Interviewer: The target is a START-like domain-containing protein from Bacteroidota: MSKKQLYTLEYPVRCSPTILYDFLATSSGLQEWFADKVDDEDGTFSFSWNGSEDTAEVLDQEEEKFIRFHWSHAPKDEYFEFAIEKSEVTNQTILVIKDFAEKKEIKDQSMLWDHQVKDLFHRLGN

The starting design is a 65-residue minibinder: MDEEIAEALEELREKEVAELVRIKKPSEGPFRHYALFYFRTKDGEKVTVPIKSEKLEEFLEALSQ

Backbone model:
């Protein structure tokens, strides 16, 4: 069994950190782009796609900065994270995604994240 | 026709896709509701298109035309 490794993706976006964080860190916000149904019970999120459900625990978060999740079925040292950074040069907001995948799957997983983030950005603006 | 399917078909046309090579379903993460369609262009280049599972039937019908 191949060990998964951390990979990081960055996406410039025209959105305030306040609005972006709501889409990344609340059940109502995540339901707009990430999953078909999202519920949050005291830091345990349930996500549904086509009736298939996964749960994740919030490991840590800071308003307008980041939220880190752990899939309930994943090894303890794995997580996924949404973070918000700002370019000091352009003053542009940057969505930073961290995730774990086997090395051979990172390219495909990155493409899928690109597709999901395209949907998010569509929801955030024209 | 679904907007995402229309965009996918336009990409396939623009890149001169010649054949469907395989279909793969991701086994983990928030992507288990996707299928990845791997195509090959006339020049032998690979083009990959993600399609949500709920849209698979419509996409397959569109490809058959």

Where do they meet?

Designer: The binder's strands lie against a helical stretch of the target, including Leu112, His115, Gln116 and Asp119, while a binder loop reaches the target's aromatic Phe34, Trp49, Trp71 and Trp113. All structures and outcomes here are computed, with no experiment behind them.

Interviewer: The binder's Pro50, in the third strand, rests against target His115. Does Pro50Phe loosen the hold?

Designer: Yes, the predicted hold is reduced, and no reliable pose emerges. A large ring may not fit where compact proline sat.

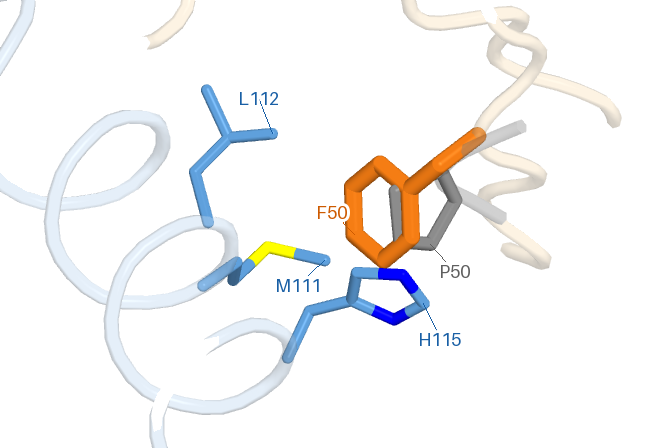
Pro50Phe near target Met111, Leu112 and His115, with the old side chain gray, the new one orange and target residues blue. Here and below, any dashes link polar atoms that lie close in one sampled model; the discussion ignores those that don't recur across predictions.

Interviewer: In the binder's loops, Phe31 contacts target Gln109, Leu112, Trp113 and Gln116, and Glu54 sits near the similarly charged target Asp36. What do Phe31Leu and Glu54Lys do to the complex's strength?

Designer: They weaken it in the prediction, leaving the pose uncertain. Losing the ring may outweigh any relief of repulsion, but the two effects aren't separated.

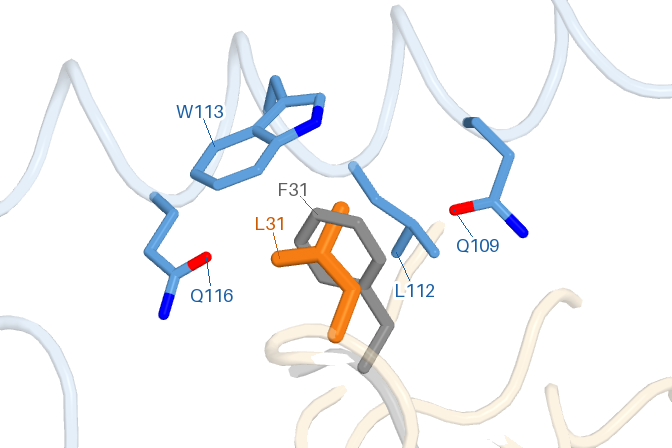
Phe31Leu beside target Gln109, Leu112, Trp113 and Gln116.

Interviewer: The binder's loop residue Glu28 forms a salt bridge with target Lys4. Can Glu28Lys out-bind the running best?

Designer: No, it is predicted to tie. The lysine finds no lasting partner, which suggests the bridge contributes little.

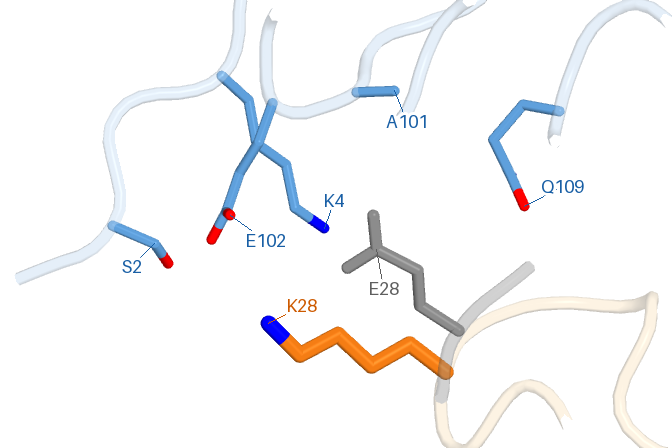
Glu28Lys with target Lys4, Glu102 and Gln109.

Interviewer: Binder Arg32 pairs with target Asp54, next to Phe31 on the helix. What's the binding outcome of Phe31Leu with Arg32Gln?

Designer: A predicted reduction, without a dependable pose. An aromatic ring and a charge disappear together, and either could matter.

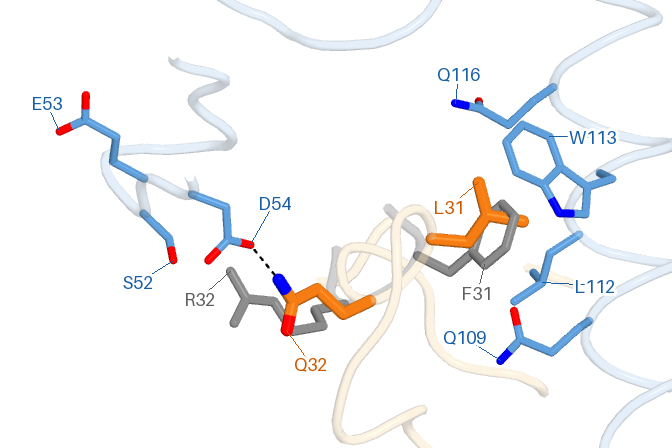
Phe31Leu and Arg32Gln with target Asp54, Leu112 and Trp113.

Interviewer: Do Phe31His and Pro50Gly, which replace two binder residues resting on the target helix, reduce the hold?

Designer: Yes, the predicted hold drops sharply, and the binder can't be placed with confidence. Histidine is more polar than phenylalanine, and glycine gives up proline's surface and rigidity, so both may contribute.

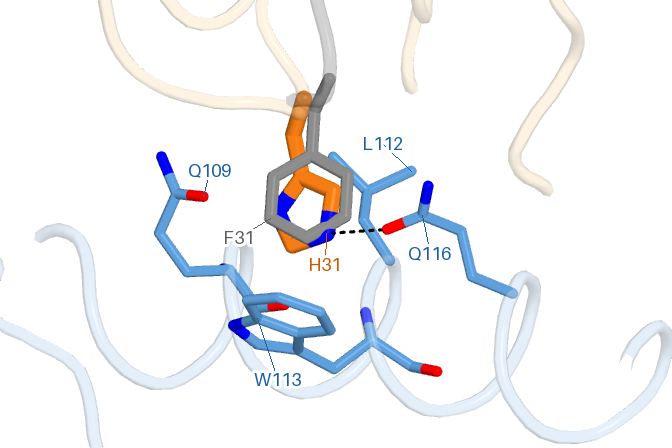
Phe31His beside target Gln109, Leu112, Trp113 and Gln116.

Interviewer: Back to the binder's Glu28 and its bridge to target Lys4. What does Glu28Asn do to the complex?

Designer: Nothing notable in the model. Asparagine only grazes target Gln109, and again the charge seems dispensable.

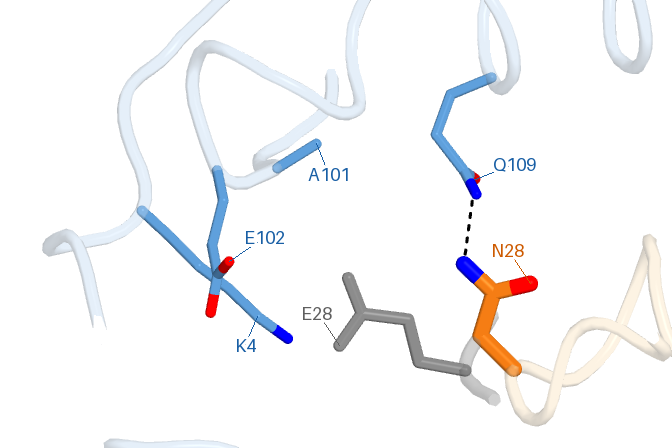
Glu28Asn with target Lys4 and Gln109.

Interviewer: Binder Pro30 nestles among target Phe34, Trp49, Trp71 and Trp113. Binder Tyr34, in the second strand, covers target Leu112, His115 and Gln116, hydrogen-bonding to the last. Can Pro30Ser with Tyr34Trp beat the running best?

Designer: No, they tie in the prediction, though the pose shifts. Serine hydrogen-bonds to target Trp71 and Asp99, while tryptophan covers the same helix residues without tyrosine's bond. New polar contacts may offset lost packing. The starting design remains the running best.

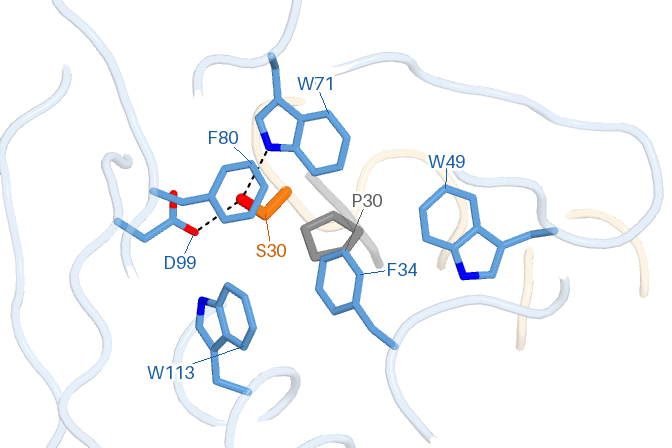
Pro30Ser among target Phe34, Trp49, Trp71, Asp99 and Trp113.

Interviewer: The binder's Gly29 just brushes target Asp54, beside Pro30 in the aromatic patch. What's the outcome of Gly29Pro with Pro30Ser?

Designer: A predicted improvement, and both mutations carry forward. Pro29 lies against target Asp54 and His73, Ser30 touches target Trp49 and Trp71, and binder Arg32 gains a hydrogen bond to target Ser52's backbone. Moving the proline may set the loop in a better shape, though neither mutation is tested alone.

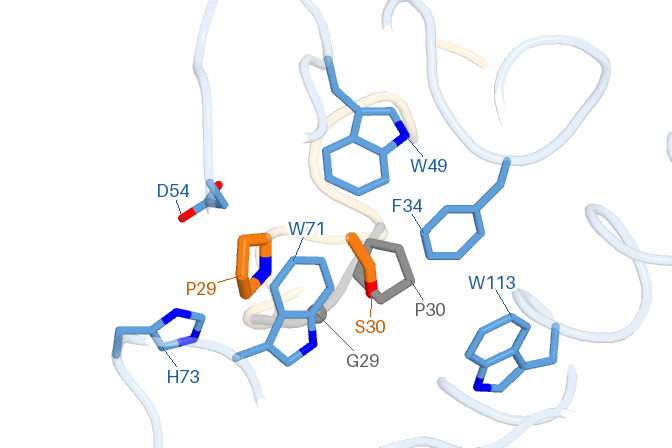
Gly29Pro and Pro30Ser with target Trp49, Asp54, Trp71 and His73.

Interviewer: Glu4, in the binder's first helix, lies near another acid, target Asp119. Binder Glu28 now touches target Gln109 as well as Lys4. Do Glu4Ser and Glu28Lys weaken the hold?

Designer: No, the predicted hold is about the same. Ser4 has no steady partner. Lys28 pairs with target Asp99 and hydrogen-bonds to Gln109 and the Phe100 backbone, but binder Lys24 loses its bridge to target Asp108. Gains and losses may cancel.

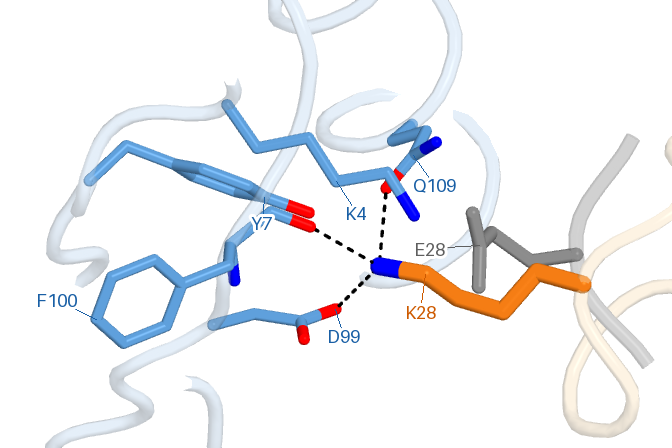
Glu28Lys with target Lys4, Asp99, Phe100 and Gln109.

Interviewer: Leu36, in the binder's second strand, sits against target Asp108 and Leu112. What does Leu36Phe do to the complex?

Designer: It weakens it greatly in the prediction, and no trustworthy pose remains. The space probably suits leucine's branched shape better than a larger, flat ring.

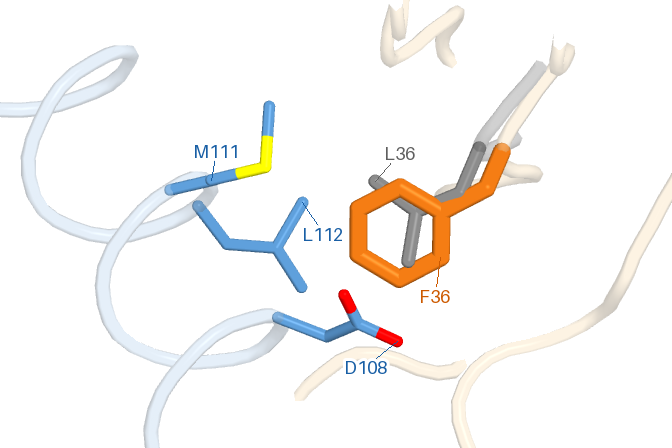
Leu36Phe facing target Asp108, Met111 and Leu112.

Interviewer: Binder Tyr34 covers target Leu112, His115 and Gln116, and now hydrogen-bonds to the latter two. Can Tyr34Phe out-bind the running best?

Designer: Yes, it is predicted to, and it becomes the running best. The ring keeps its packing without those bonds, while binder Glu4 and Lys52 gain contacts with target His115. The ring seems to be what counts, and the hydroxyl may not repay the cost of shedding water.

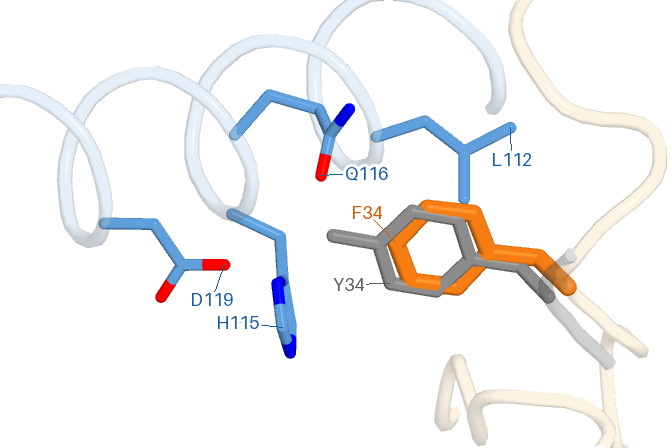
Tyr34Phe against target Leu112, His115 and Gln116.

Interviewer: Binder Arg32 touches target Trp49 and Ser52 and pairs with Asp54. Binder His33 hydrogen-bonds to target Trp49 and Gln116. What's the outcome of Arg32His with His33Tyr?

Designer: A large predicted reduction, with an unresolved pose. Histidine lacks arginine's reach and dependable charge, and tyrosine may crowd its neighbours, but I can't divide the blame.

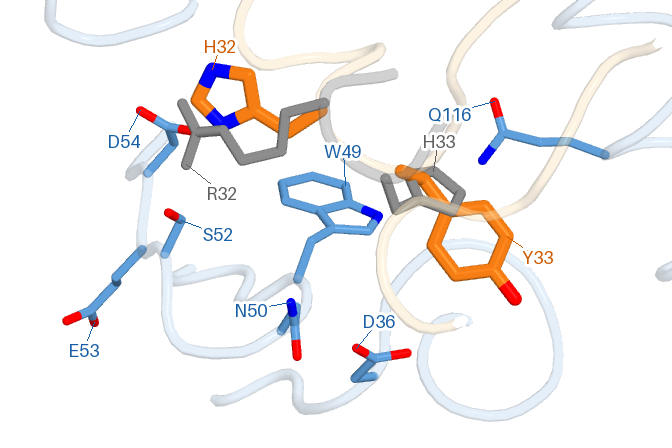
Arg32His and His33Tyr with target Trp49, Ser52, Asp54 and Gln116.

Interviewer: Binder His33 has those same bonds, and Pro50 now rests on target Met111. Do His33Met and Pro50Asp reduce the hold?

Designer: Yes, severely in the model, which offers no convincing pose. Methionine is a poor hydrogen-bonding substitute, and aspartate would put charge against a nonpolar side chain. Either could be responsible.

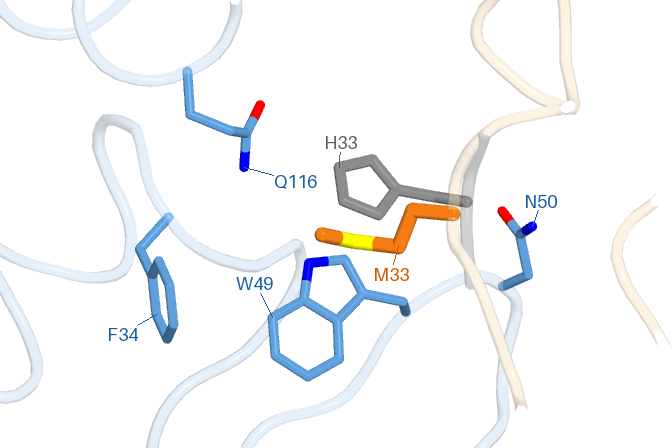
His33Met, laid onto the earlier design's pose, with target Phe34, Trp49, Asn50 and Gln116.

Interviewer: Binder Phe31 currently lies across target Gln109, Leu112 and Trp113. What does Phe31Val alone do to the complex?

Designer: It weakens the predicted complex a great deal. Valine reaches only Leu112, and neighbouring loop contacts slip too. Together with the leucine and histidine mutants, this suggests a need for a large, nonpolar ring.

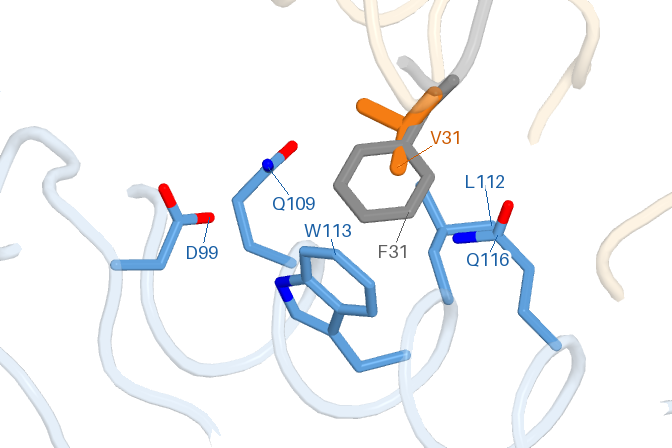
Phe31Val with target Gln109, Leu112 and Trp113.

Interviewer: Binder His33 leans on target Trp49 and hydrogen-bonds to it and Gln116. Can His33Lys surpass the running best?

Designer: Yes, in the prediction, so it carries forward. Lysine hydrogen-bonds to target Trp33's backbone, lies along Gln116 and forms a salt bridge with Asp119. Its length and positive tip probably reach partners that histidine couldn't, a combination methionine and tyrosine also lack.

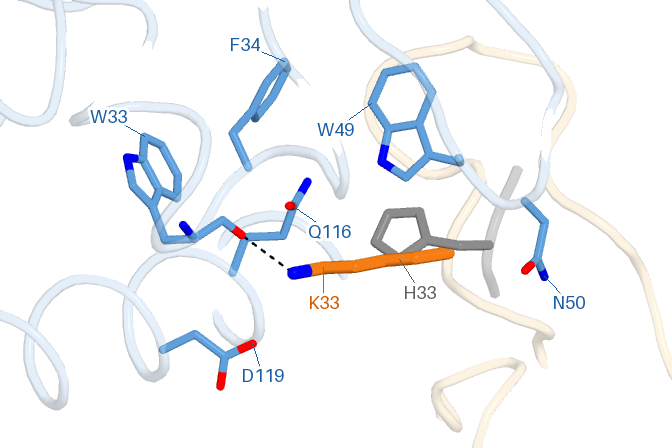
His33Lys with target Trp33, Trp49, Gln116 and Asp119.

Interviewer: Binder Glu28 still pairs with target Lys4, while Ser53, in another binder loop, has no regular partner. What's the outcome of Glu28Ser with Ser53Val?

Designer: A predicted improvement, and both join the running best. Ser28 only skims target Trp71 and Gln109, and Val53 skims target Asn50. But binder Ser27 gains hydrogen bonds to target Glu105 and Gln109, and Ser30 gains one to target Trp71. The loop may settle better, though neither mutation can claim that alone.

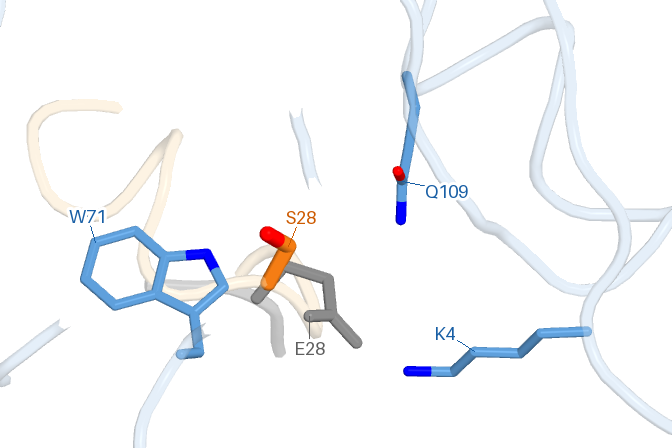
Glu28Ser with target Lys4, Trp71 and Gln109.

Interviewer: Val21 and Ala35, in the binder's first and second strands, make no sustained target contact. Do Val21Leu and Ala35Arg reduce the hold?

Designer: No, the predicted hold is essentially unaffected. Neither new side chain engages the target, which likely explains the tolerance. They aren't kept.

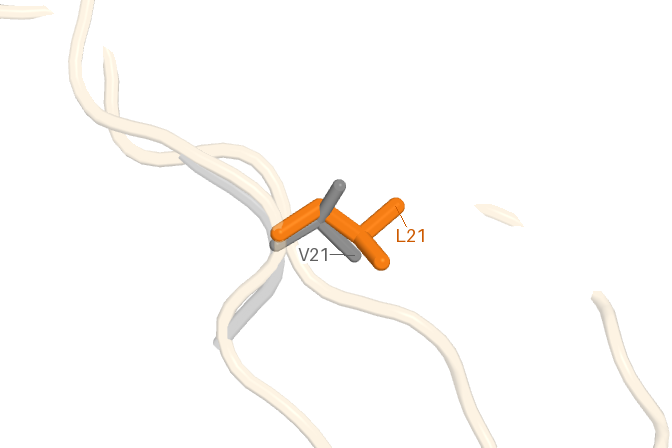
Val21Leu, with no target residue close enough to draw.

Interviewer: Binder Arg32 leans on target Trp49 and pairs with Asp54, and binder Leu36 meets target Leu112. What do Arg32Thr and Leu36Gly do to the complex?

Designer: They weaken it drastically in the prediction, leaving the pose in doubt. Threonine cannot make the salt bridge, and glycine removes packing and may destabilize the strand. Their separate costs are unknown.

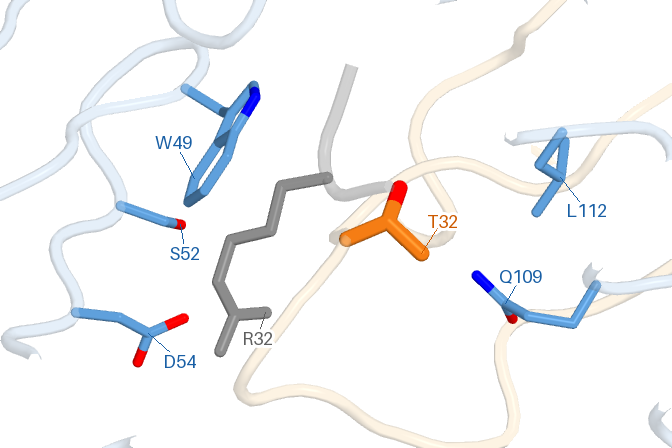
Arg32Thr with target Trp49, Ser52 and Asp54.

Interviewer: Binder Ser30 touches target Phe34 and Trp113 and hydrogen-bonds to Trp71, while binder Val53 grazes target Asn50. Can Ser30Val with Val53Lys out-bind the running best?

Designer: No, it is predicted to fall far short. Val30 touches all four aromatics of the patch but loses the Trp71 bond, and Lys53 still only grazes Asn50. Binder Ser27, Pro29 and Lys33 each lose a contact. Valine's branching may displace the loop, though the lysine can't be ruled out.

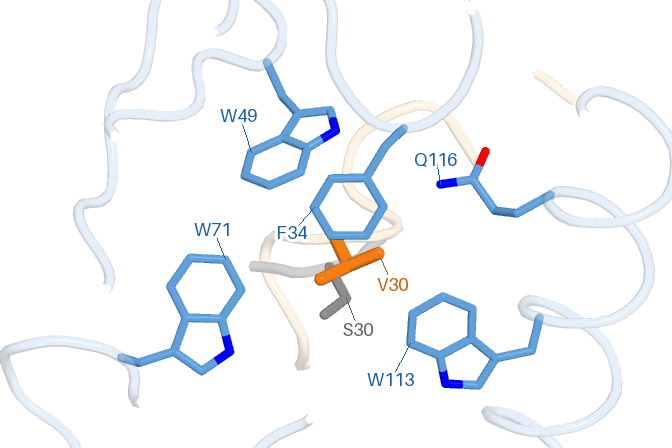
Ser30Val among target Phe34, Trp49, Trp71, Trp113 and Gln116.

Interviewer: Which design comes out best overall?

Designer: The one carrying Glu28Ser, Gly29Pro, Pro30Ser, His33Lys, Tyr34Phe and Ser53Val. It is predicted to bind far better than the start, with a confidently modelled interface. Its sequence is: MDEEIAEALEELREKEVAELVRIKKPSSPSFRKFALFYFRTKDGEKVTVPIKVEKLEEFLEALSQ

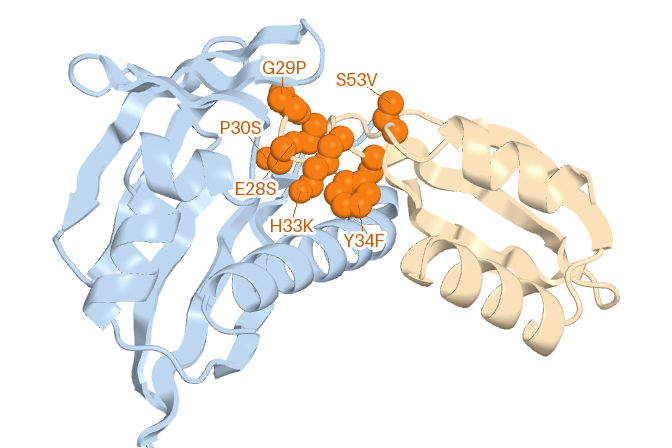
The whole final complex, with the target pale blue, the binder pale orange and the side chains that differ from the start as orange spheres.

Interviewer: So what does this target want from a binder?

Designer: The predictions favor a fitted nonpolar surface around target Leu112: phenylalanine at binder positions 31 and 34, leucine at 36 and proline at 50. Beside it they favor long, positive side chains, with binder Arg32 reaching target Asp54 and binder Lys33 reaching target Asp119. At the aromatic patch, they favor proline at binder position 29 followed by a small, hydrogen-bonding serine.

Binder position 28 tolerates several polar residues, with serine there and valine at 53 favored as a pair. The predictions argue against shrinking Phe31 or enlarging Leu36 or Pro50. Replacing Arg32, putting glycine at 36 or 50, aspartate at 50 or valine at 30 also looks risky, although those mutations appear only in combinations.